# Nanobody replacements against a bAvd-like domain-containing protein from Desulfobacterales

Target sequence: MTLQTGDIHALTRVYDLLLWIIPVLEKYPKTQKFLLADRIETGLLDIQDLLLQAVYTKQKLQALHQSNMRLEQIRFLIRLSKDLRFLGLKQYEHASGRVDEIGREIGGWIRHCRGRETQ

Starting nanobody, numbered sequentially along the chain as the target is: DVQLVESGGGLVQPGGSLRLSCAASGRTRSNNPTGWFRQAPGKEREFVVAILRRGVTYDAVSLEGRFTISRDNAKNTVYLQINSLRPEDTAVYYCASIRIIPVSGILTPGSFDYWGQGTLVTVSS

Predicted complex (target, then binder):
């Protein structure tokens, strides 16, 4: 396995969130939901790509920062889903908590990469 | 629910070039991660090249850049351009795709959910 412990944690948390949230997103109302649910799913799938790019390439920081920017967009869309009542309070708290965990893993990965660059 | 169909295989001479196509249909996103694998007689299926959802590509270092992957989202088709063909490139070539990338990544056959039937490439001596 070419992944390190931190890489595995971030990738695993994104994968687990996708497995949990996709069935939830499929229940969004048809008339209003296509853009919102699709943007959440697509954003998380893009983060998978970016994290894998960080694993496979030497230009890790750019991919990791792009992952953070996408994650903040997803955080906003999840809050919007709650405010529009597409998510219940418990679903929102669960999704928001998982997004926070992903953010902490990416942040730790960035700090690791910056420590190597400053030397 | 996702079908992949390879085409473009055939007999070529050493030093030649060939382009394989992988057309996707069914319930699929046009930019799903897609990879090419090959299996020579008596050998295990091996990674050749892949393209991720955002368009970044990865190839097997042992193939020395002779294999290039590209994607046409409008046609829902992925291409494999093979240059400077050698007899050892003789194999059945498979395309594969996946919606959600597993933690194991994209370099192994076990990571992919959908497979084509394969197309034979024969490089004559």
């Amino acid at each position: 396995m070419t992944l390190q412990t931190g890489d595995i944690h971030a990738l695993t948390r994104v994968y687990d969130l996708l497995l949990w949230i996709i069935p939830v997103l499929e229940k969004y109302p048809k008339t209003q939901k296509f853009l919102l649910a699709d943007r959440i799913e697509t954003g998380l799938l893009d983060i998978q790509d970016l994290l894998l790019q960080a694993v496979y390439t030497k230009q890790k920081l750019q991919a990791l920062h792009q992952s953070n920017m996408r994650l903040e967009q997803i955080r906003f869309l999840i809050r919007l889903s709650k405010d529009l009542r597409f998510l219940g309070l418990k679903q929102y708290e669960h999704a928001s908590g998982r997004v926070d965990e992903i953010g902490r893993e990416i942040g730790g990965w960035i700090r690791h990469c910056r420590g190597r660059e400053t030397q | 629910d996702v079908q992949l169909v390879e085409s473009g295989g055939g007999l070529v001479q050493p030093g030649g070039s060939l382009r394989l196509s992988c057309a996707a249909s069914g319930r699929t996103r046009s930019n799903n991660p897609t990879g090419w694998f090959r299996q020579a007689p008596g050998k295990e299926r091996e990674f050749v090249v892949a393209i991720l959802r955002r368009g970044v590509t990865y190839d097997a270092v042992s193939l020395e850049g002779r294999f290039t992957i590209s994607r046409d989202n409008a046609k829902n088709t992925v291409y494999l351009q093979i240059n400077s063909l050698r007899p050892e490139d003789t194999a059945v070539y498979y395309c594969a795709s996946i919606r959600i990338i597993p933690v194991s990544g994209i370099l192994t056959p076990g990571s992919f959910d959908y497979w084509g039937q394969g197309t034979l490439v024969t490089v004559s001596s």

All structures and binding effects described here are predicted by computation, not measured in a laboratory.

## R54G

Which direction does the affinity for the target move with R54G? Sharply downward, by prediction. The binder's R54, in CDR2, lies against target D46, D49 and L50, forms a salt bridge with D46, and hydrogen bonds to Q66 and, through backbone, to D49. Glycine removes the side chain and loosens the loop, which probably explains why no reliable complex emerges. The starting nanobody remains the best design so far.

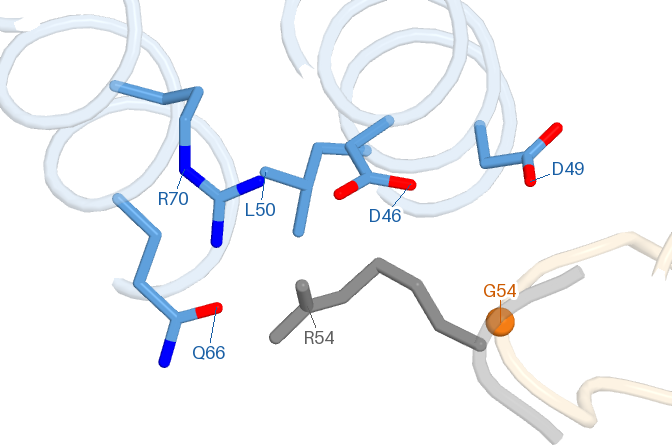
R54G near target D46, D49, L50, Q66 and R70, with the old side chain gray, the new one orange and target residues blue. Each close-up shows one of several predicted models, with close polar atoms joined by dashes; the text counts only contacts that most of the models share.

## R99Q

Is the R99Q variant worth synthesizing if the goal is tighter binding? No, it is predicted to bind far worse. The binder's R99, in CDR3, makes a salt bridge with target E41. Glutamine can hydrogen bond but is shorter and uncharged, and the variant finds no convincing position on the target. The charge pair appears important, and R99 stays.

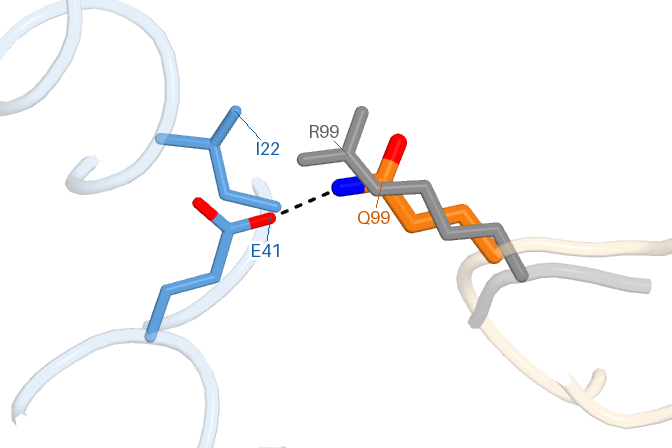
R99Q beside target I22 and E41.

## R54I

Could R54I give the binder a tighter hold on the target? No, the modelled hold is much looser. Isoleucine offers hydrocarbon that might suit target L50, but it cannot reproduce arginine's polar contacts with target D46 and Q66. As with glycine, the binding arrangement becomes uncertain. Nonpolar bulk alone seems insufficient here, and the replacement is dropped.

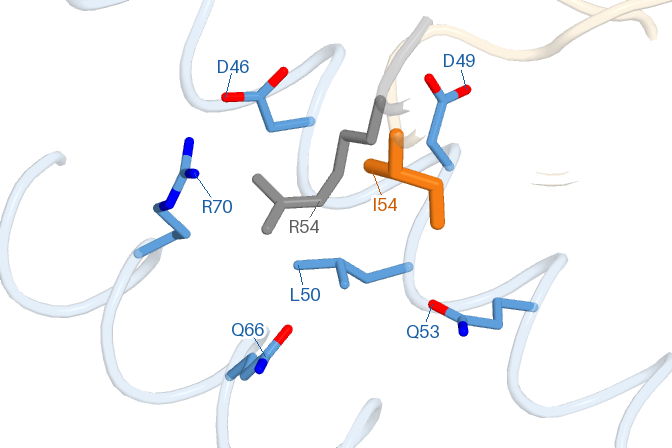
R54I among target D46, D49, L50, Q53, Q66 and R70.

## G105Y

Is G105Y a gain, a loss or a wash? A large predicted loss. The binder's G105, in CDR3, only grazes target L52 and Y56, and with tyrosine there the nanobody has no dependable placement. The ring may crowd the interface, or the loop may need a backbone shape that glycine adopts easily. The sparse original contacts cannot settle which, and G105 is kept.

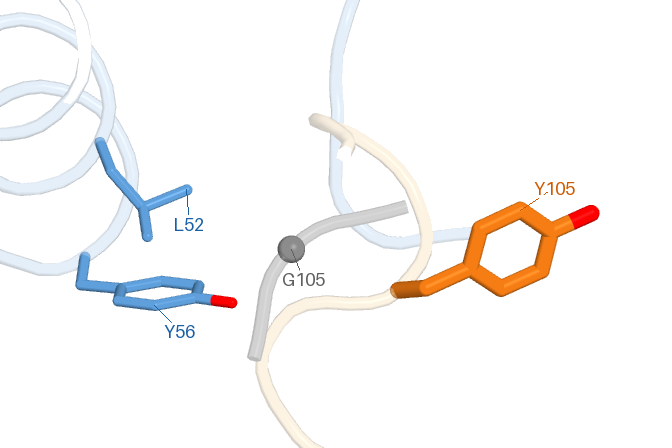
G105Y near target L52 and Y56, with the variant overlaid on the earlier design's pose.

## L52Y

Is there any binding penalty from L52Y? Yes, a clear computed penalty. The binder's L52, in CDR2, rests on target D49 and the target's own L52, whereas tyrosine keeps no consistent contact. Binder R53 and R54 also lose their backbone hydrogen bonds to target D49, and R54 stops packing against target D46.

Some contacts appear: binder R53 forms a salt bridge with target D49, binder R29 leans on target E41, and binder R99 on target I22. These apparently do not make up for a ring that unsettles CDR2, so leucine stays.

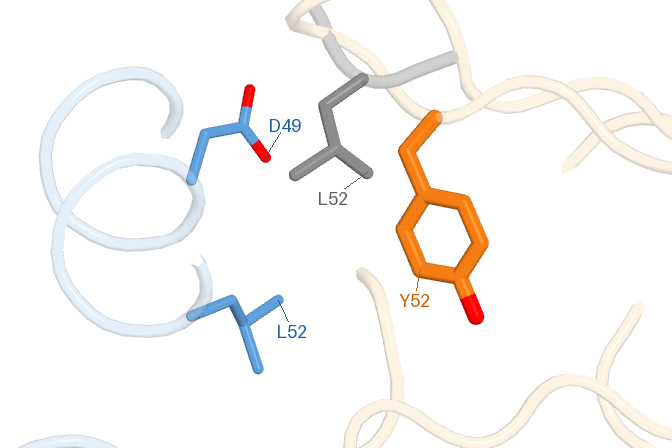
Binder L52Y beside target D49 and L52.

## R29K

Would the R29K variant be a stronger or a weaker candidate for binding the target? Much weaker, the prediction suggests. The binder's R29, in CDR1, forms salt bridges with target D38 and E41 and a hydrogen bond to T42. Lysine keeps the charge, yet no trustworthy complex forms in the model. Arginine's broad, flat guanidinium group can probably span these acids in a way that lysine's compact tip cannot. The replacement is set aside.

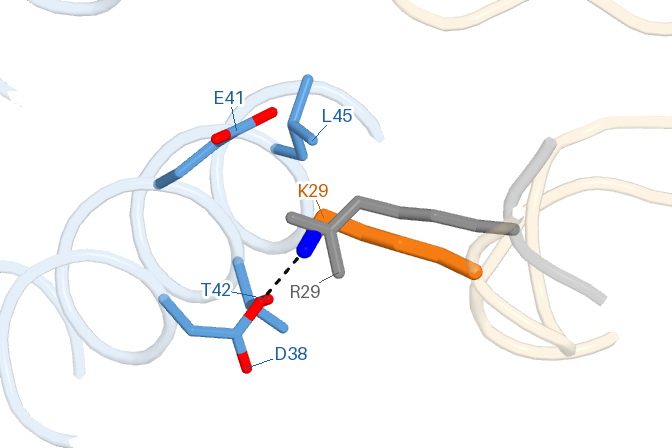
R29K near target D38, E41, T42 and L45.

## V56N

Which way does the affinity move with V56N? Steeply downward, as computed. The binder's V56, in CDR2, only brushes target Q53. Asparagine could in principle hydrogen bond to that glutamine, but the variant has no well-defined binding position. So light a contact does not explain the loss; valine may help shape the loop. V56 is retained.

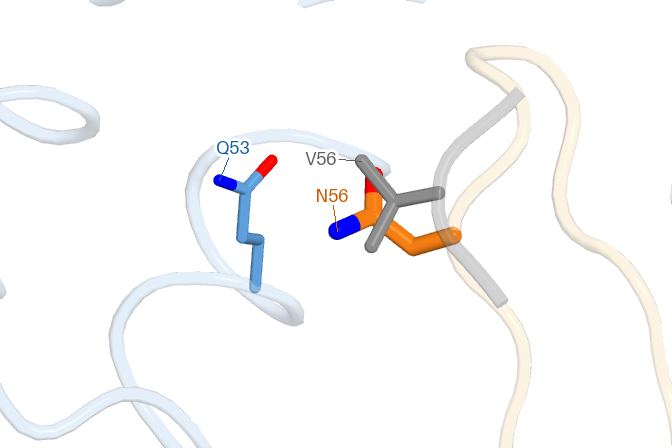
V56N next to target Q53.

## I101T

Is the I101T variant worth making for tighter binding? No, it is expected to bind much worse. The binder's I101, in CDR3, nestles against target Q48 and L52 and makes a backbone hydrogen bond to Q48. Threonine is similarly branched but smaller and more polar, and the model cannot place the variant with confidence. Reduced nonpolar cover for target L52 is a plausible cause. I101 stays.

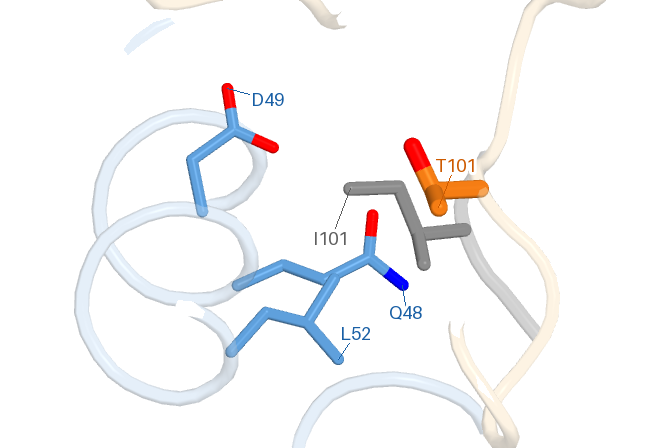
I101T near target Q48, D49 and L52.

## L52I

Could L52I tighten the binder's hold? No, the predicted hold is far looser. Isoleucine matches leucine in size and hydrophobicity but branches closer to the backbone. Where the binder's leucine fits against target D49 and L52, its isomer leaves the whole arrangement in doubt. Together with the tyrosine variant, this suggests that exact shape matters here. The replacement is discarded.

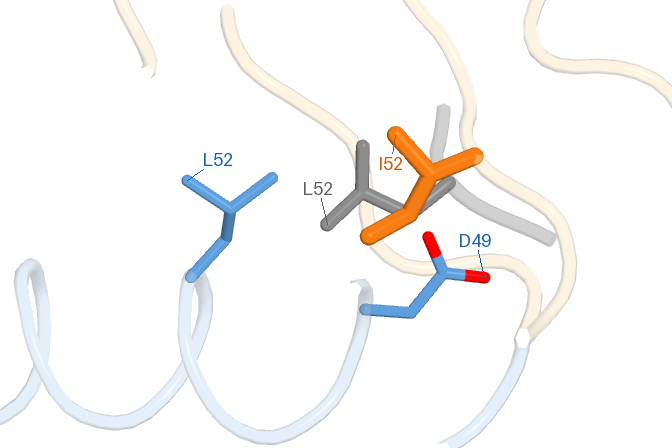
Binder L52I against target D49 and L52.

## R54A

Does R54A come out as a gain, a loss or a wash? A heavy loss in predicted binding. Alanine restrains the backbone more than glycine does, but cannot reach out to target D46, L50 and Q66 as arginine does, and again no credible complex results. The common thread seems to be the missing long, charged side chain, which is favored despite the like charge of target R70 nearby. R54 is kept.

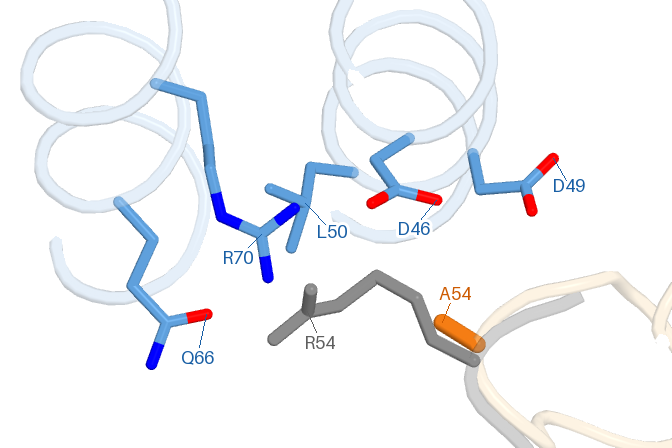
R54A near target D46, D49, L50, Q66 and R70.

## V103I

Does V103I carry any binding penalty? Yes, a large one in the model. The binder's V103, in CDR3, sits against T12 on a target helix. Isoleucine adds just one carbon, yet the variant settles into no reliable position. There may be little spare room here, although the original contact alone does not account for so large an effect. Valine stays.

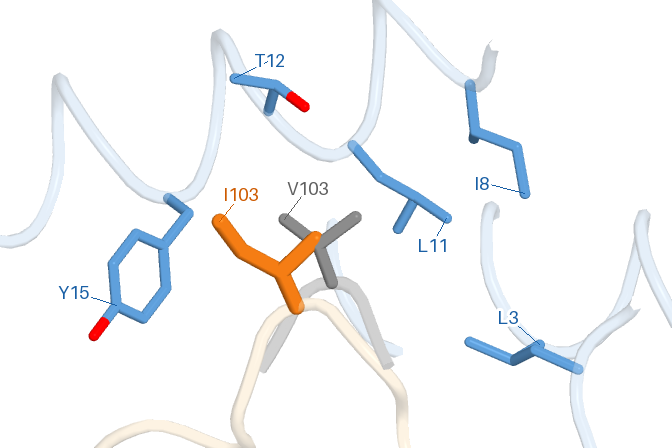
V103I near target L3, I8, L11, T12 and Y15.

## V103L

Would the V103L variant be a stronger or a weaker candidate? Far weaker, by prediction. Leucine moves the branch point outward and reaches farther than the valine that meets target T12, and the complex is again unresolved. Both larger side chains fare badly despite their different branching, which points to size as the likely limit. The starting nanobody is still the best design so far.

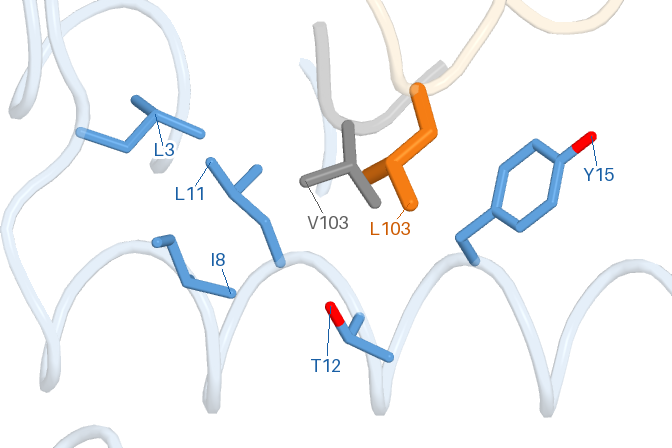
V103L among target L3, I8, L11, T12 and Y15.

## L107G

Where does the affinity go with L107G? Clearly downward, in the computation. The binder's L107, in CDR3, lies against the ring of target Y56, while glycine makes no lasting contact. Binder L52 and I106 also lose their packing on target L52, and binder R54 its packing on target D46. A side chain at 107 may therefore help seat both CDR2 and CDR3. The replacement is not adopted.

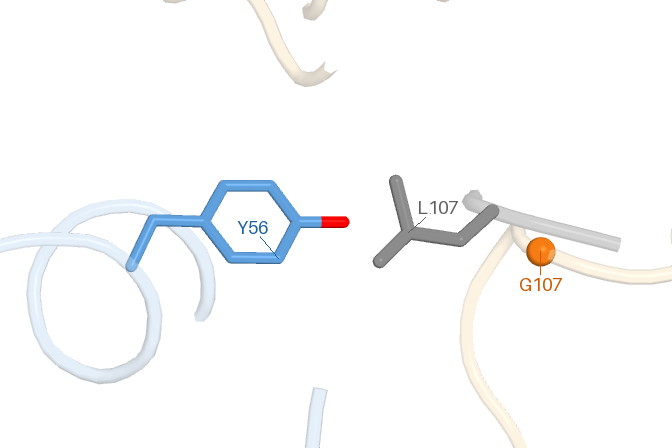
L107G beside target Y56.

## L52P

Does the L52P variant merit synthesis for tighter binding? No, its predicted binding is far worse. Proline lacks leucine's reach toward target D49 and L52, constrains the backbone and removes an amide hydrogen. No convincing bound arrangement remains. It may distort CDR2, and like tyrosine and isoleucine it seems a poor match for the space leucine fills. The binder keeps L52.

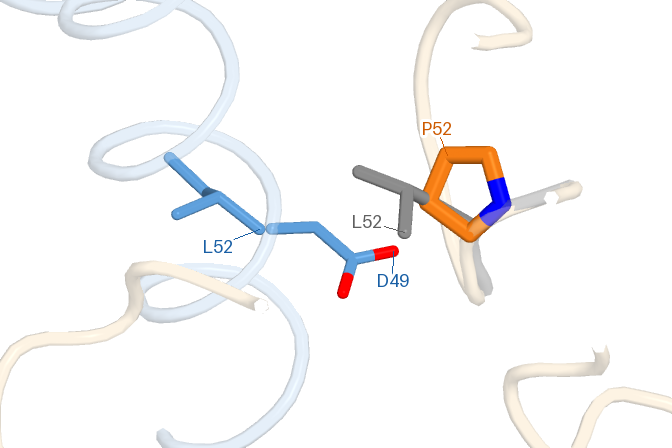
Binder L52P near target D49 and L52, with the variant overlaid on the earlier design's pose.

## I101F

Could I101F give a tighter hold on the target? No, a much looser one is expected. Phenylalanine is hydrophobic, but it puts a broad, rigid ring where isoleucine tucks against target Q48 and L52, and the nanobody's placement becomes unreliable. Since the smaller threonine also fares badly, this spot probably needs a medium-sized aliphatic side chain. I101 is retained.

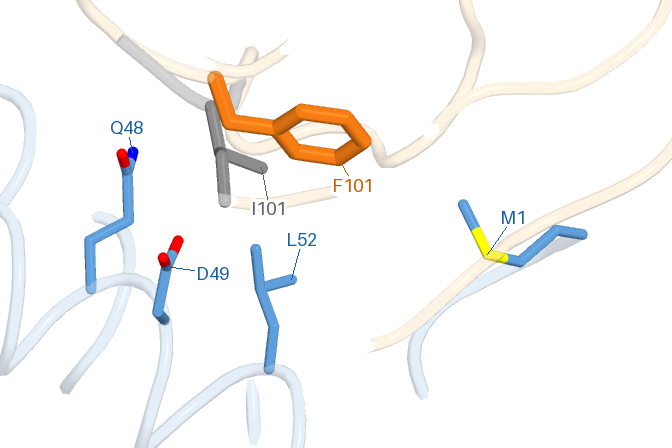
I101F near target M1, Q48, D49 and L52.

## Y58F

Is Y58F a gain, a loss or a wash? A clear predicted gain. The binder's Y58, in CDR2, rests on target Y56. Phenylalanine keeps that contact and also reaches T57, in the adjoining target loop. Elsewhere, binder R53 gains a salt bridge with target D46, while binder R29 loses its hydrogen bond to target T42.

Removing the hydroxyl may let the ring settle closer without the cost of burying a polar group. Y58F is carried forward, and this variant becomes the best design so far.

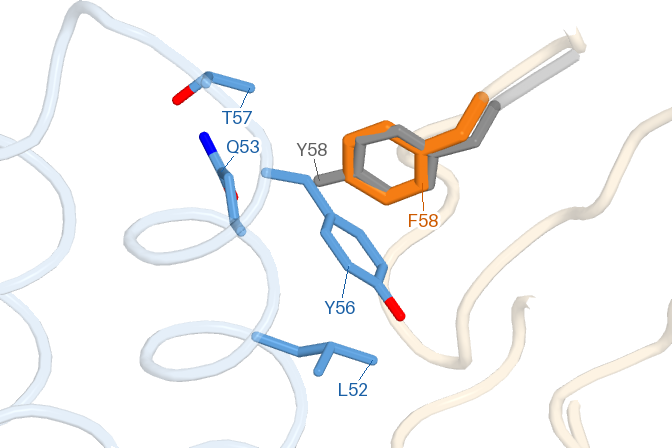
Y58F near target L52, Q53, Y56 and T57.

## R29Y

Is there a binding penalty from adding R29Y to the Y58F design? Yes, a severe predicted penalty. The binder's R29 still forms salt bridges with target D38 and E41. Neutral tyrosine cannot make them, and the variant has no dependable binding position. Taken with the lysine result, this suggests that the acidic patch needs both the charge and the shape of arginine. The Y58F design stays ahead.

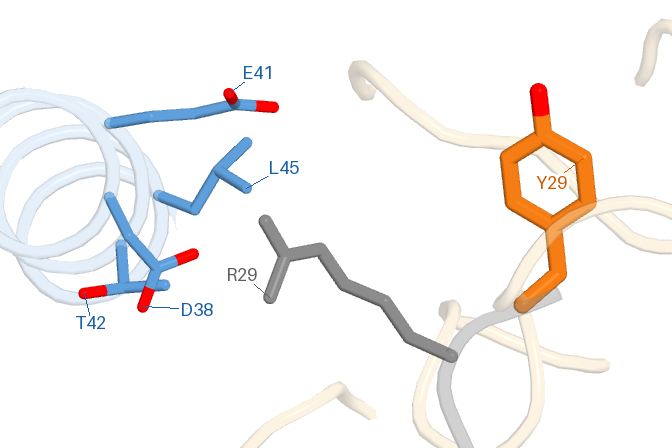
R29Y near target D38, E41, T42 and L45.

## L107K

Would adding L107K to the Y58F design make a stronger or a weaker candidate? Clearly stronger, the prediction indicates. Lysine lies against target Y56 just as leucine does, so the contacts do not explain the gain. Its hydrocarbon stem may preserve the packing that glycine loses, while its charged tip could face water or interact favorably with the aromatic ring. L107K is carried forward.

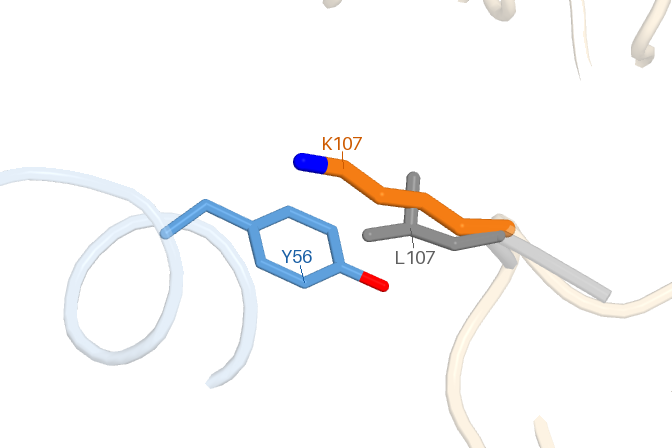
L107K beside target Y56.

## The resulting design

The best design overall combines Y58F and L107K. It is predicted to bind far better than the starting nanobody, and its interface is modelled with confidence.

Final sequence: DVQLVESGGGLVQPGGSLRLSCAASGRTRSNNPTGWFRQAPGKEREFVVAILRRGVTFDAVSLEGRFTISRDNAKNTVYLQINSLRPEDTAVYYCASIRIIPVSGIKTPGSFDYWGQGTLVTVSS

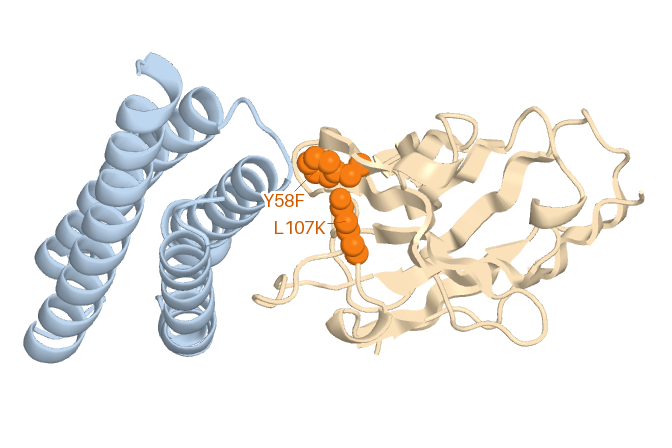
The whole final complex, with the target pale blue, the binder pale orange and the side chains that differ from the start as orange spheres.

## What this target wants from a binder

The predictions favor arginines facing the acidic residues of the target's largely helical site. In the final design, binder R29 pairs with target D38 and E41, and binder R99 with target E41. Binder R53 holds the salt bridge to target D46, while binder R54 lies along target D46, D49 and L50 and hydrogen bonds to Q66. Binder R53 and R54 both make backbone hydrogen bonds to target D49.

They also favor closely fitted aliphatic side chains: binder L52 and I101 against target L52, binder V103 against target T12, and binder V56 beside target Q53. Binder I100 covers target Y15, L18 and I22, and binder I106 meets target L52 and Y56, though neither position is varied here. Around target Y56, the preferred choices are phenylalanine at binder position 58, which also touches target Q53 and T57, and lysine at binder position 107.

The predictions argue against giving up the binder's arginines at 29, 54 and 99, even for lysine at 29. They also disfavor reshaping its side chains at 52 and 101, enlarging 103, placing asparagine at 56 or tyrosine at 105, and stripping the side chain from 107.